# Minibinder substitutions against a Flexivirga DUF4352 protein

The target is a DUF4352 domain-containing protein from Flexivirga, possibly a single domain of it.

Target sequence: MINGDSSGKFKLAVKSMVKAPASAYAAANLNKSNGTLYYVNFDVTNLGGSKYGFHPTSVNMFELRPVFGASQKGRTGGAPLQDMPGCKAGSYTNMSVGQTASACYFYQITGPAPTQVMWYDFTTKIVWSK

Starting binder sequence: GPVTEKELYKLAKEAIAIANKIKDPKIKSLMVKLAANIYGKALDPNPKIQKSVKPELKTLIKVIEALAKQ

Modelled complex:
């Protein structure tokens, strides 16, 4: 359970972190020289208390991200506005309390492949390992 | 990052909180994505790139505030 302030409470389940297909770079208008593109697929369950409605994008992509080691440089990618190969755009329709939705974020990272995903808000850290 | 990273995190969270008030879901999503992308530059080891984050986030907040009034 994560307390997301104005986003309310929610539950995260990281399902996978995979290397994106080559076609994804053009879809996201990304330069391959800035690093390898990875998808993080997750499920999110609305546990209530949101101030402005709850969507999959209420999970901020700078709080949910791969763990970077000393030899890695990371950039946030984004939530796709339209589907990308292997990374579906999340719905912007409000989720009911108790509802679960799937979403995908993408990240461009230099150096070795990351092996962990974290949720980190400078107070609470939760880690998922491959 | 040190104290500066946490300050930039708070600015990005402020931008997101204001962006969530935008009625148009596509514009809201774009502003959220932009805030996150600018904050992601704080993770770049190049200090010149890191220095651009605060003024870019402050400018984005002004844009988002204007959009949220519409």
């Amino acid at each position: 359970m994560i307390n997301g302030d104005s986003s309310g409470k929610f539950k995260l389940a990281v399902k996978s972190m995979v290397k994106a297909p080559a076609s994804a770079y053009a879809a996201a208008n990304l330069n391959k020289s800035n690093g390898t593109l990875y998808y993080v697929n997750f499920d999110v369950t609305n546990l209530g208390g949101s101030k402005y409605g709850f969507h999959p994008t209420s999970v901020n992509m700078f709080e949910l991200r791969p763990v970077f080691g000393a030899s890695q440089k990371g950039r946030t990618g984004g939530a796709p506005l339209q589907d990308m190969p292997g990374c579906k755009a999340g719905s912007y329709t409000n989720m009911s309390v108790g509802q679960t939705a799937s979403a995908c974020y993408f990240y461009q990272i230099t150096g070795p492949a990351p092996t962990q995903v974290m949720w980190y808000d400078f107070t609470t850290k939760i880690v998922w390992s491959k | 990052g040190p104290v500066t990273e946490k300050e930039l995190y708070k600015l990005a969270k402020e931008a997101i909180a204001i962006a969530n008030k935008i009625k148009d879901p596509k514009i809201k999503s774009l502003m959220v994505k932009l805030a996150a992308n600018i904050y992601g530059k704080a993770l770049d080891p190049n200090p010149k790139i890191q220095k651009s984050v605060k003024p870019e986030l402050k400018t984005l907040i002004k844009v988002i505030e204007a959009l949220a009034k519409q």

All structures and binding changes here come from computer prediction, and none is measured in the lab.

## Helix 1 and its partners in helix 2

Mutant 1 changes lysine 13 to glutamate and leucine 43 to tyrosine. In helix 1, binder Lys13 lies against target Phe62 and forms a salt bridge with Glu63, while in helix 2, Leu43 touches target Phe68. Predicted binding is weaker, and the starting sequence remains the working design. The mutant has no reliable placement, though charge repulsion from target Glu63 is a plausible cause.

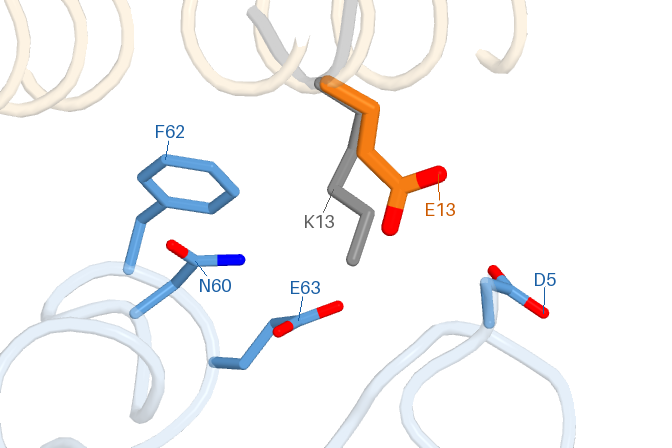
Lysine 13 to glutamate, overlaid on the earlier pose near target Asn60, Phe62 and Glu63, with the old side chain gray, the new one orange and target residues blue. Each close-up shows one of several predicted models, with close polar atoms joined by dashes; the text goes by what most predictions agree on, which may be fewer bonds.

Mutant 2 changes alanine 12 to valine, in helix 1 against target Phe62, and proline 25 to aspartate, in helix 2 against target Tyr92. It ranks about the same and is not kept. Val12 still meets the phenylalanine and Asp25 only grazes the tyrosine, suggesting some latitude at both sites.

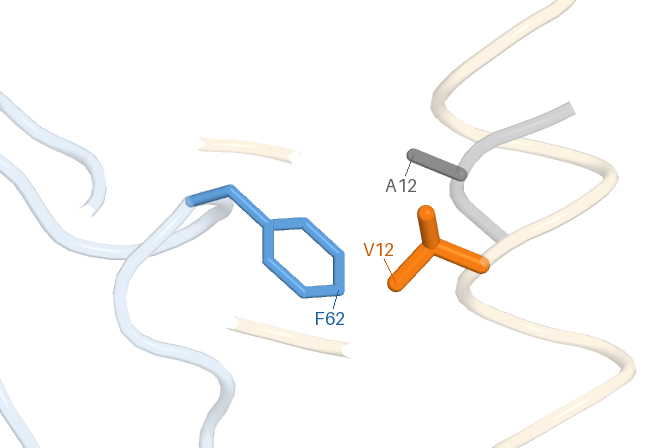
Alanine 12 to valine beside target Phe62.

Mutant 3 changes tyrosine 9 to glutamine and lysine 21 to threonine, both in helix 1. Binder Tyr9 touches target Phe62, Asp121 and Phe122 and hydrogen-bonds to Glu63, while Lys21 rests on target Tyr52. The mutant ranks worse and is dropped. Its pose is uncertain, but smaller polar side chains probably cover these aromatic surfaces less well.

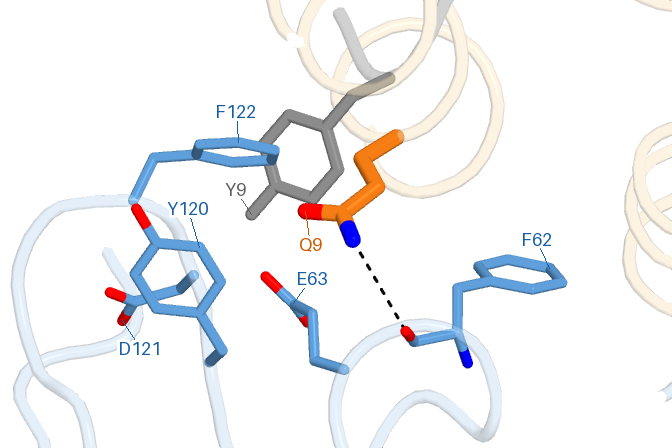
Tyrosine 9 to glutamine near target Phe62, Glu63, Asp121 and Phe122.

## The face of helix 2

Mutant 4 changes alanine 36 to aspartate and lysine 41 to arginine. Both sit in helix 2, where Ala36 touches target Met61 and Phe62 and Lys41 has no persistent partner. The modelled interaction gets much stronger, and this becomes the working design. Asp36 keeps the old contacts, reaches target Asn60 and hydrogen-bonds to the Met61 backbone, while Arg41 only brushes target Arg75 and Thr76. Elsewhere, binder Glu5 gains a salt bridge to target Arg65, and Gly40 a backbone hydrogen bond to target Gly77. A short carboxylate is well suited to accepting a bond from a loop's backbone and may settle the helix, although the two substitutions are not tested separately.

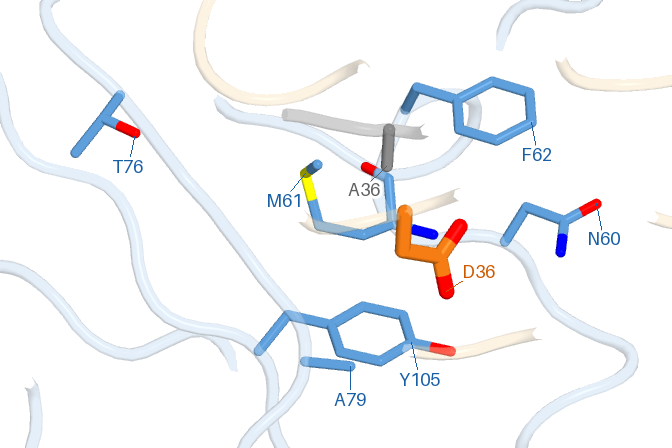
Alanine 36 to aspartate near target Asn60, Met61 and Phe62.

Mutant 5 changes lysine 33 to histidine and tyrosine 39 to phenylalanine in the same helix. Binder Lys33 lies along target Thr57, Ala79 and Leu81 and hydrogen-bonds to the Pro80 and Gly90 backbones, and Tyr39 contacts target Phe62. The mutant is expected to be a much weaker binder and is set aside. Phe39 keeps its contact, but His33 trades the backbone bonds for one to target Tyr92, and binder Asp36 loses its bond to target Met61. Histidine may lack lysine's reach.

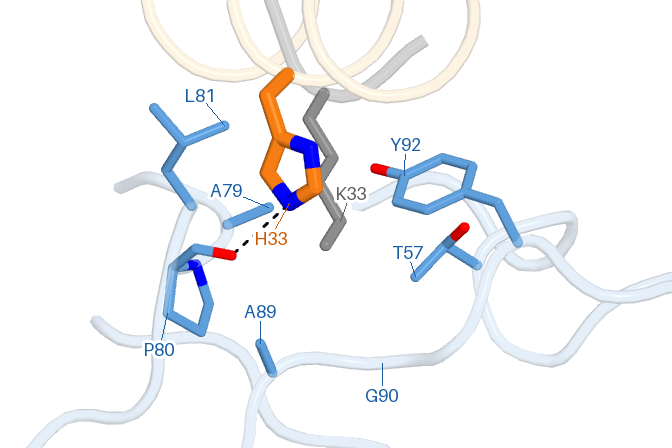
Lysine 33 to histidine among target Ala79, Pro80, Leu81, Gly90 and Tyr92.

Mutant 6 changes asparagine 20 to arginine, in helix 1 against target Tyr52, and glycine 40 to aspartate, where helix 2 bonds to the target Gly77 backbone. It ranks far worse and is discarded. Arg20 gains hydrogen bonds to target Ser6, Ser7 and Ser58, and Asp40 to target Thr76, but the pose shifts and the bond to Gly77 disappears, as does binder Glu5's salt bridge. A side chain at position 40 probably obstructs the close approach that glycine allows.

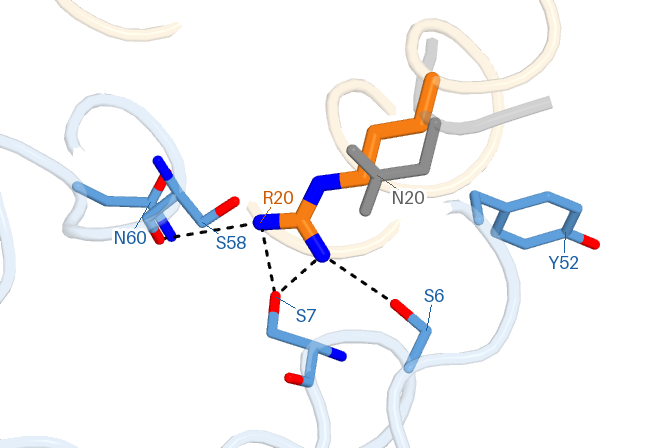
Asparagine 20 to arginine near target Ser6, Ser7, Tyr52 and Ser58.

## The flanks of the interface

Mutant 7 changes proline 25 to phenylalanine and proline 45 to tyrosine. Binder Pro25 grazes target Tyr92, and Pro45, in the loop after helix 2, touches target Lys73. Predicted binding is weaker, so neither is retained. Phe25 reaches target Gly53 and Asn94, but Tyr45 finds no stable partner and binder Leu43 leaves target Arg65 and Phe68. Losing the rigid proline may loosen this loop.

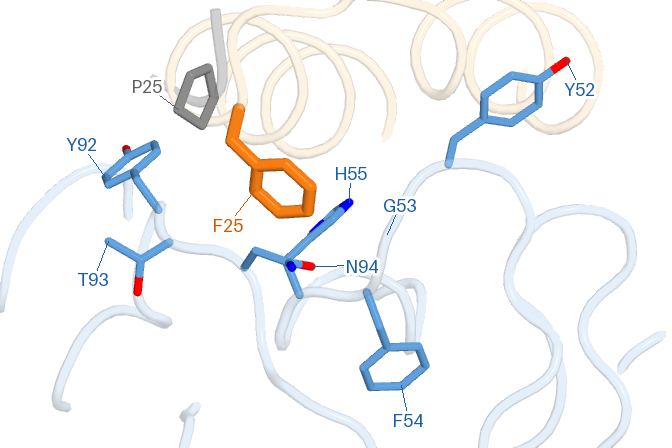
Proline 25 to phenylalanine near target Gly53, Tyr92 and Asn94.

Mutant 8 changes lysine 13 to glutamate and lysine 28 to tyrosine. Binder Lys13 now bonds to target Asn60 as well as Glu63, and Lys28, in helix 2, touches target His55 and bonds to the Tyr52 backbone. The modelled interaction gets much weaker, and the working design stands. Tyr28 keeps the histidine contact and bonds to the target Gly53 backbone instead. Glu13 sits close to target Glu63, so repulsion in place of a salt bridge is the likelier cause.

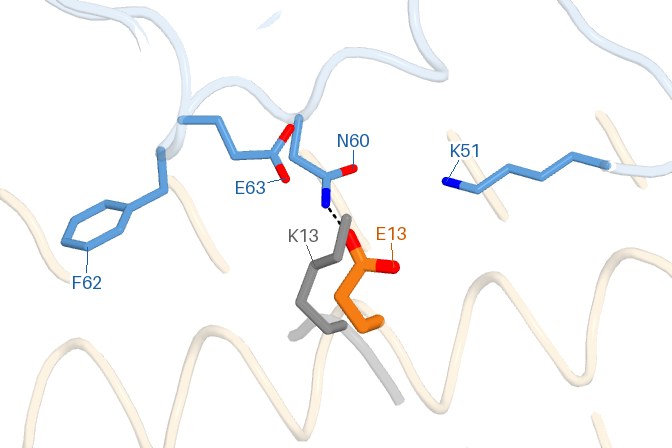
Lysine 13 to glutamate near target Asn60, Phe62 and Glu63.

Mutant 9 changes serine 29 to aspartate, in helix 2 against target Tyr92, and glutamine 50 to arginine, at a helix 3 site with no regular target contact. It is expected to be a stronger binder and becomes the working design. Asp29 still touches the tyrosine and Arg50 has no lasting partner, so their contacts do not explain the gain.

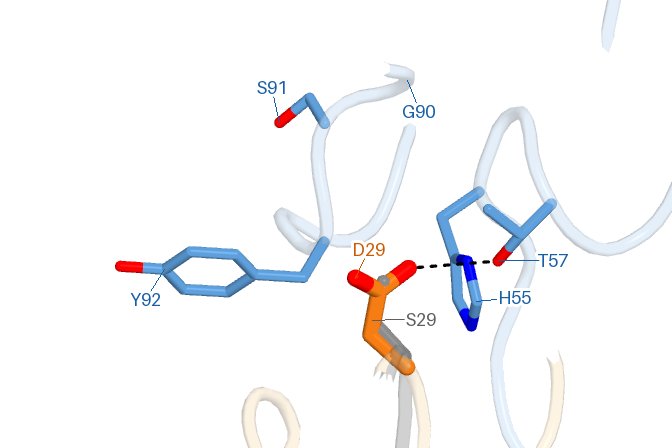
Serine 29 to aspartate near target His55, Thr57 and Tyr92.

Mutant 10 changes isoleucine 16 to leucine, at a helix 1 site that skims target Asn60, and alanine 66 to glutamate, in helix 3 with no steady contact. Predicted binding is essentially unchanged, and the pair is not adopted. Leu16 reaches target Phe62, while Glu66 remains unengaged. Swapping similar hydrophobic side chains here appears to matter little.

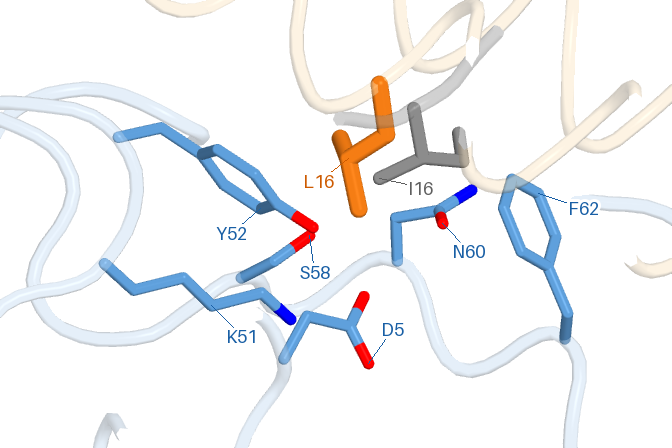
Isoleucine 16 to leucine near target Asn60 and Phe62.

## The end of helix 2

Mutant 11 changes lysine 33 to alanine and leucine 43 to glycine. In the working design, Lys33 touches target Leu81, while Leu43 nestles among target Arg65, Phe68, Arg75, Thr76 and Tyr107 and bonds to Arg75 through its backbone. The mutant ranks far worse and is dropped. Ala33 scarcely reaches the target, and Gly43 makes only a backbone bond to target Gly74. Both substitutions remove nonpolar surface, which probably accounts for the loss.

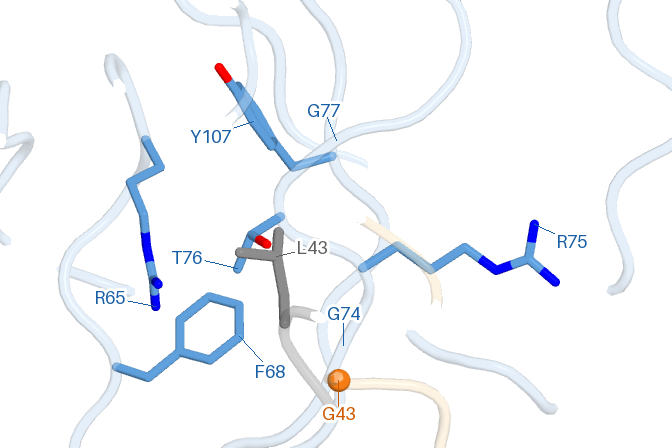
Leucine 43 to glycine among target Arg65, Phe68, Gly74, Arg75 and Tyr107.

Mutant 12 changes lysine 21 to glutamate, against target Tyr52, and again leucine 43 to glycine, in the pocket by target Phe68. Predicted binding is much weaker, and neither is kept. Glu21 holds its contact, whereas Gly43 only brushes target Gly74 and Arg75. The emptied pocket, shared with the previous mutant, is the likely explanation.

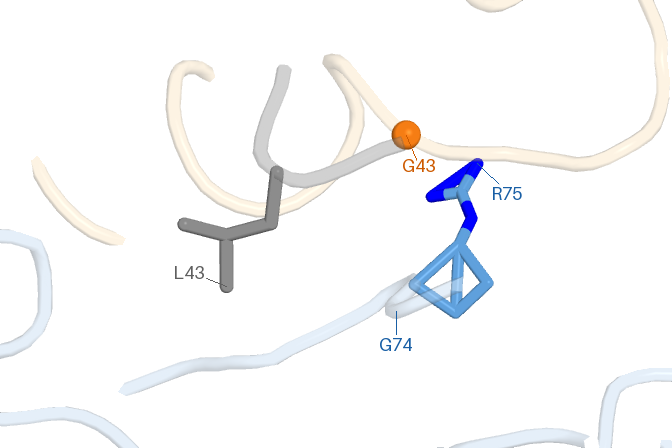
Leucine 43 to glycine near target Gly74 and Arg75, with the old binder overlaid on the new pose.

## Polar and aromatic contacts along the helices

Mutant 13 changes asparagine 20 to aspartate and alanine 68 to valine. Binder Asn20 bonds to target Ser6 and touches Tyr52, while Ala68 in helix 3 has no steady partner. The modelled interaction holds about level, and the working design stays. Asp20 meets target Phe54 and His55 instead, and Val68 remains out of contact, so the serine bond seems dispensable.

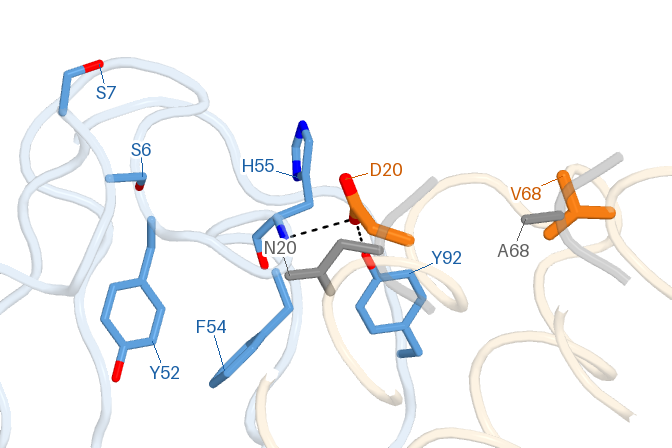
Asparagine 20 to aspartate and alanine 68 to valine, shown with target Ser6, Tyr52, Phe54 and His55.

Mutant 14 changes asparagine 20 to tyrosine, beside target Ser6 and Tyr52, and lysine 33 to glutamate, against target Leu81. It is expected to be a weaker binder and is set aside. Tyr20 keeps both neighbors and bonds to target Ser7, while Glu33 touches target Thr57, Ala79 and Leu81. The contacts show no clear fault, though a carboxylate may suit the nearby backbone carbonyls poorly.

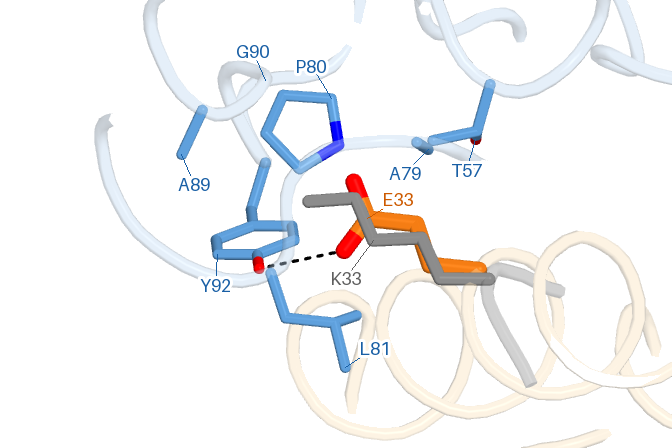
Lysine 33 to glutamate near target Thr57, Ala79, Pro80 and Leu81.

Mutant 15 changes glycine 40 to lysine, at the backbone bond to target Gly77, and leucine 43 to tyrosine, in the neighboring pocket. It ranks far worse and is discarded. Lys40 touches target Gly77 and Tyr107 but loses the bond. Tyr43 keeps target Arg65 and Phe68 but gives up Arg75, Thr76 and Tyr107, and binder Asp36 loses its bond to target Asn60. Added bulk probably keeps helix 2 from seating closely.

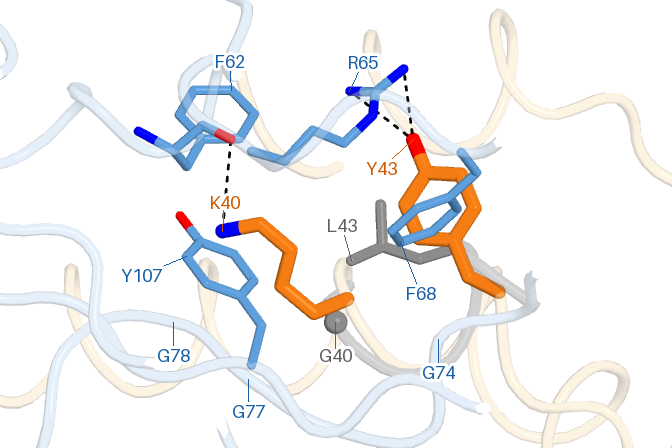
Leucine 43 to tyrosine and glycine 40 to lysine near target Arg65, Phe68, Gly77 and Tyr107.

Mutant 16 changes glutamate 5 to glutamine and lysine 21 to leucine in helix 1. Binder Glu5 pairs with target Arg65 and touches Phe122, and Lys21 rests on target Tyr52. The modelled interaction gets much weaker, so neither is carried forward. Both aromatic contacts survive, but the salt bridge is gone and the pose shifts, costing binder Asp36 and Asn37 hydrogen bonds. The charge pair may help hold the binder in register.

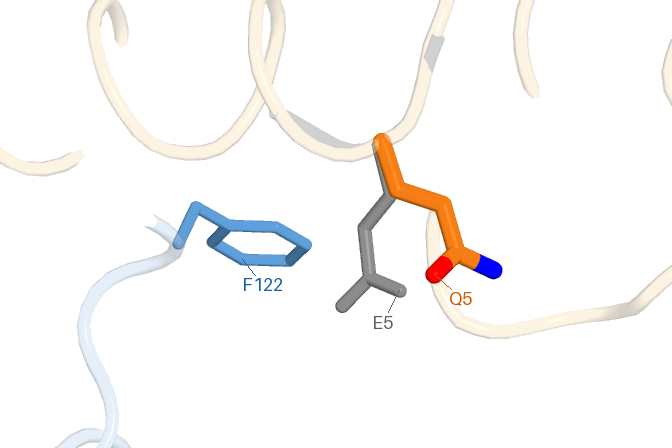
Glutamate 5 to glutamine beside target Phe122, with the old binder overlaid on the new pose.

Mutant 17 changes lysine 13 to aspartate and tyrosine 39 to glutamine. Both original residues touch target Phe62, and Lys13 also bonds to target Asn60 and Glu63. Predicted binding is much weaker, and the pair is dropped. No dependable pose emerges, but an acid facing target Glu63 and the loss of an aromatic ring could both contribute.

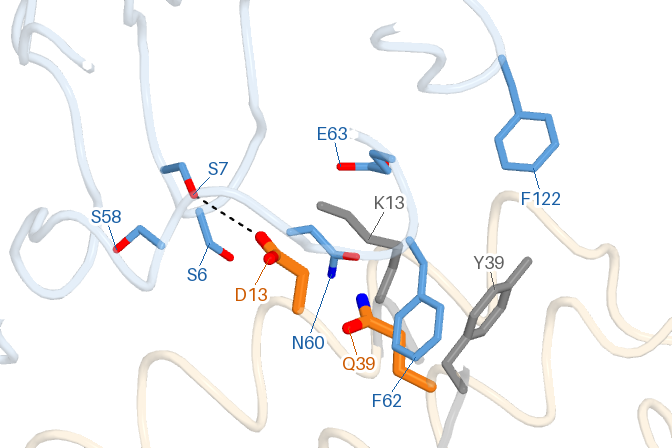
Lysine 13 to aspartate and tyrosine 39 to glutamine near target Asn60, Phe62 and Glu63.

## What the target favors

Mutant 9 is the best design overall. It carries alanine 36 to aspartate, lysine 41 to arginine, serine 29 to aspartate and glutamine 50 to arginine, and is expected to be a much stronger binder than the start, with a confidently modelled interface.

Final binder sequence: GPVTEKELYKLAKEAIAIANKIKDPKIKDLMVKLADNIYGRALDPNPKIRKSVKPELKTLIKVIEALAKQ

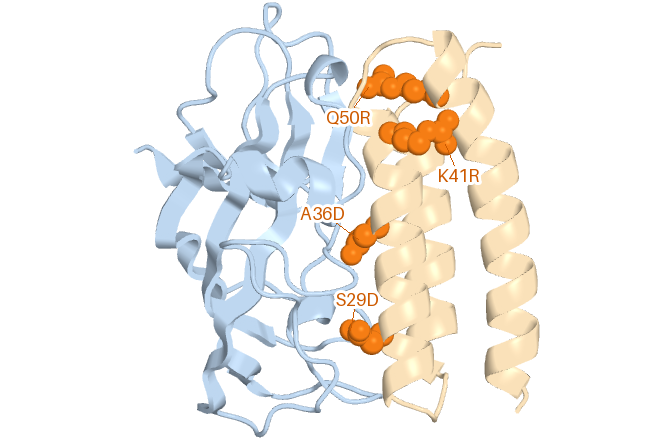
The final complex, with the target pale blue, the binder pale orange and side chains that differ from the start as orange spheres.

Because every mutant pairs its substitutions, preferences at single positions remain inferences. In helix 1, the predictions favor an acid at position 5 opposite target Arg65, a lysine at 13 opposite target Glu63, and a tyrosine at 9 spanning target Phe62 and Phe122. Every mutant that replaces binder Lys21, beside target Tyr52, also ranks worse.

In helix 2, they favor aspartate at 36 for hydrogen bonds to target Asn60 and Met61, lysine at 33 along target Leu81, and tyrosine at 39 on target Phe62. Glycine at 40 appears to let the backbones meet, and leucine at 43 fits the pocket by target Phe68 and Tyr107. Binder positions 12 and 16 tolerate modest hydrophobic swaps, as do the acid at 20 and the tested changes at 66 and 68.

The predictions disfavor an acid at 13, a neutralized position 5, a charged side chain at 40, and either glycine or tyrosine at 43. New contacts bring no predicted benefit when they come at the cost of these charge pairs or the close fit of helix 2.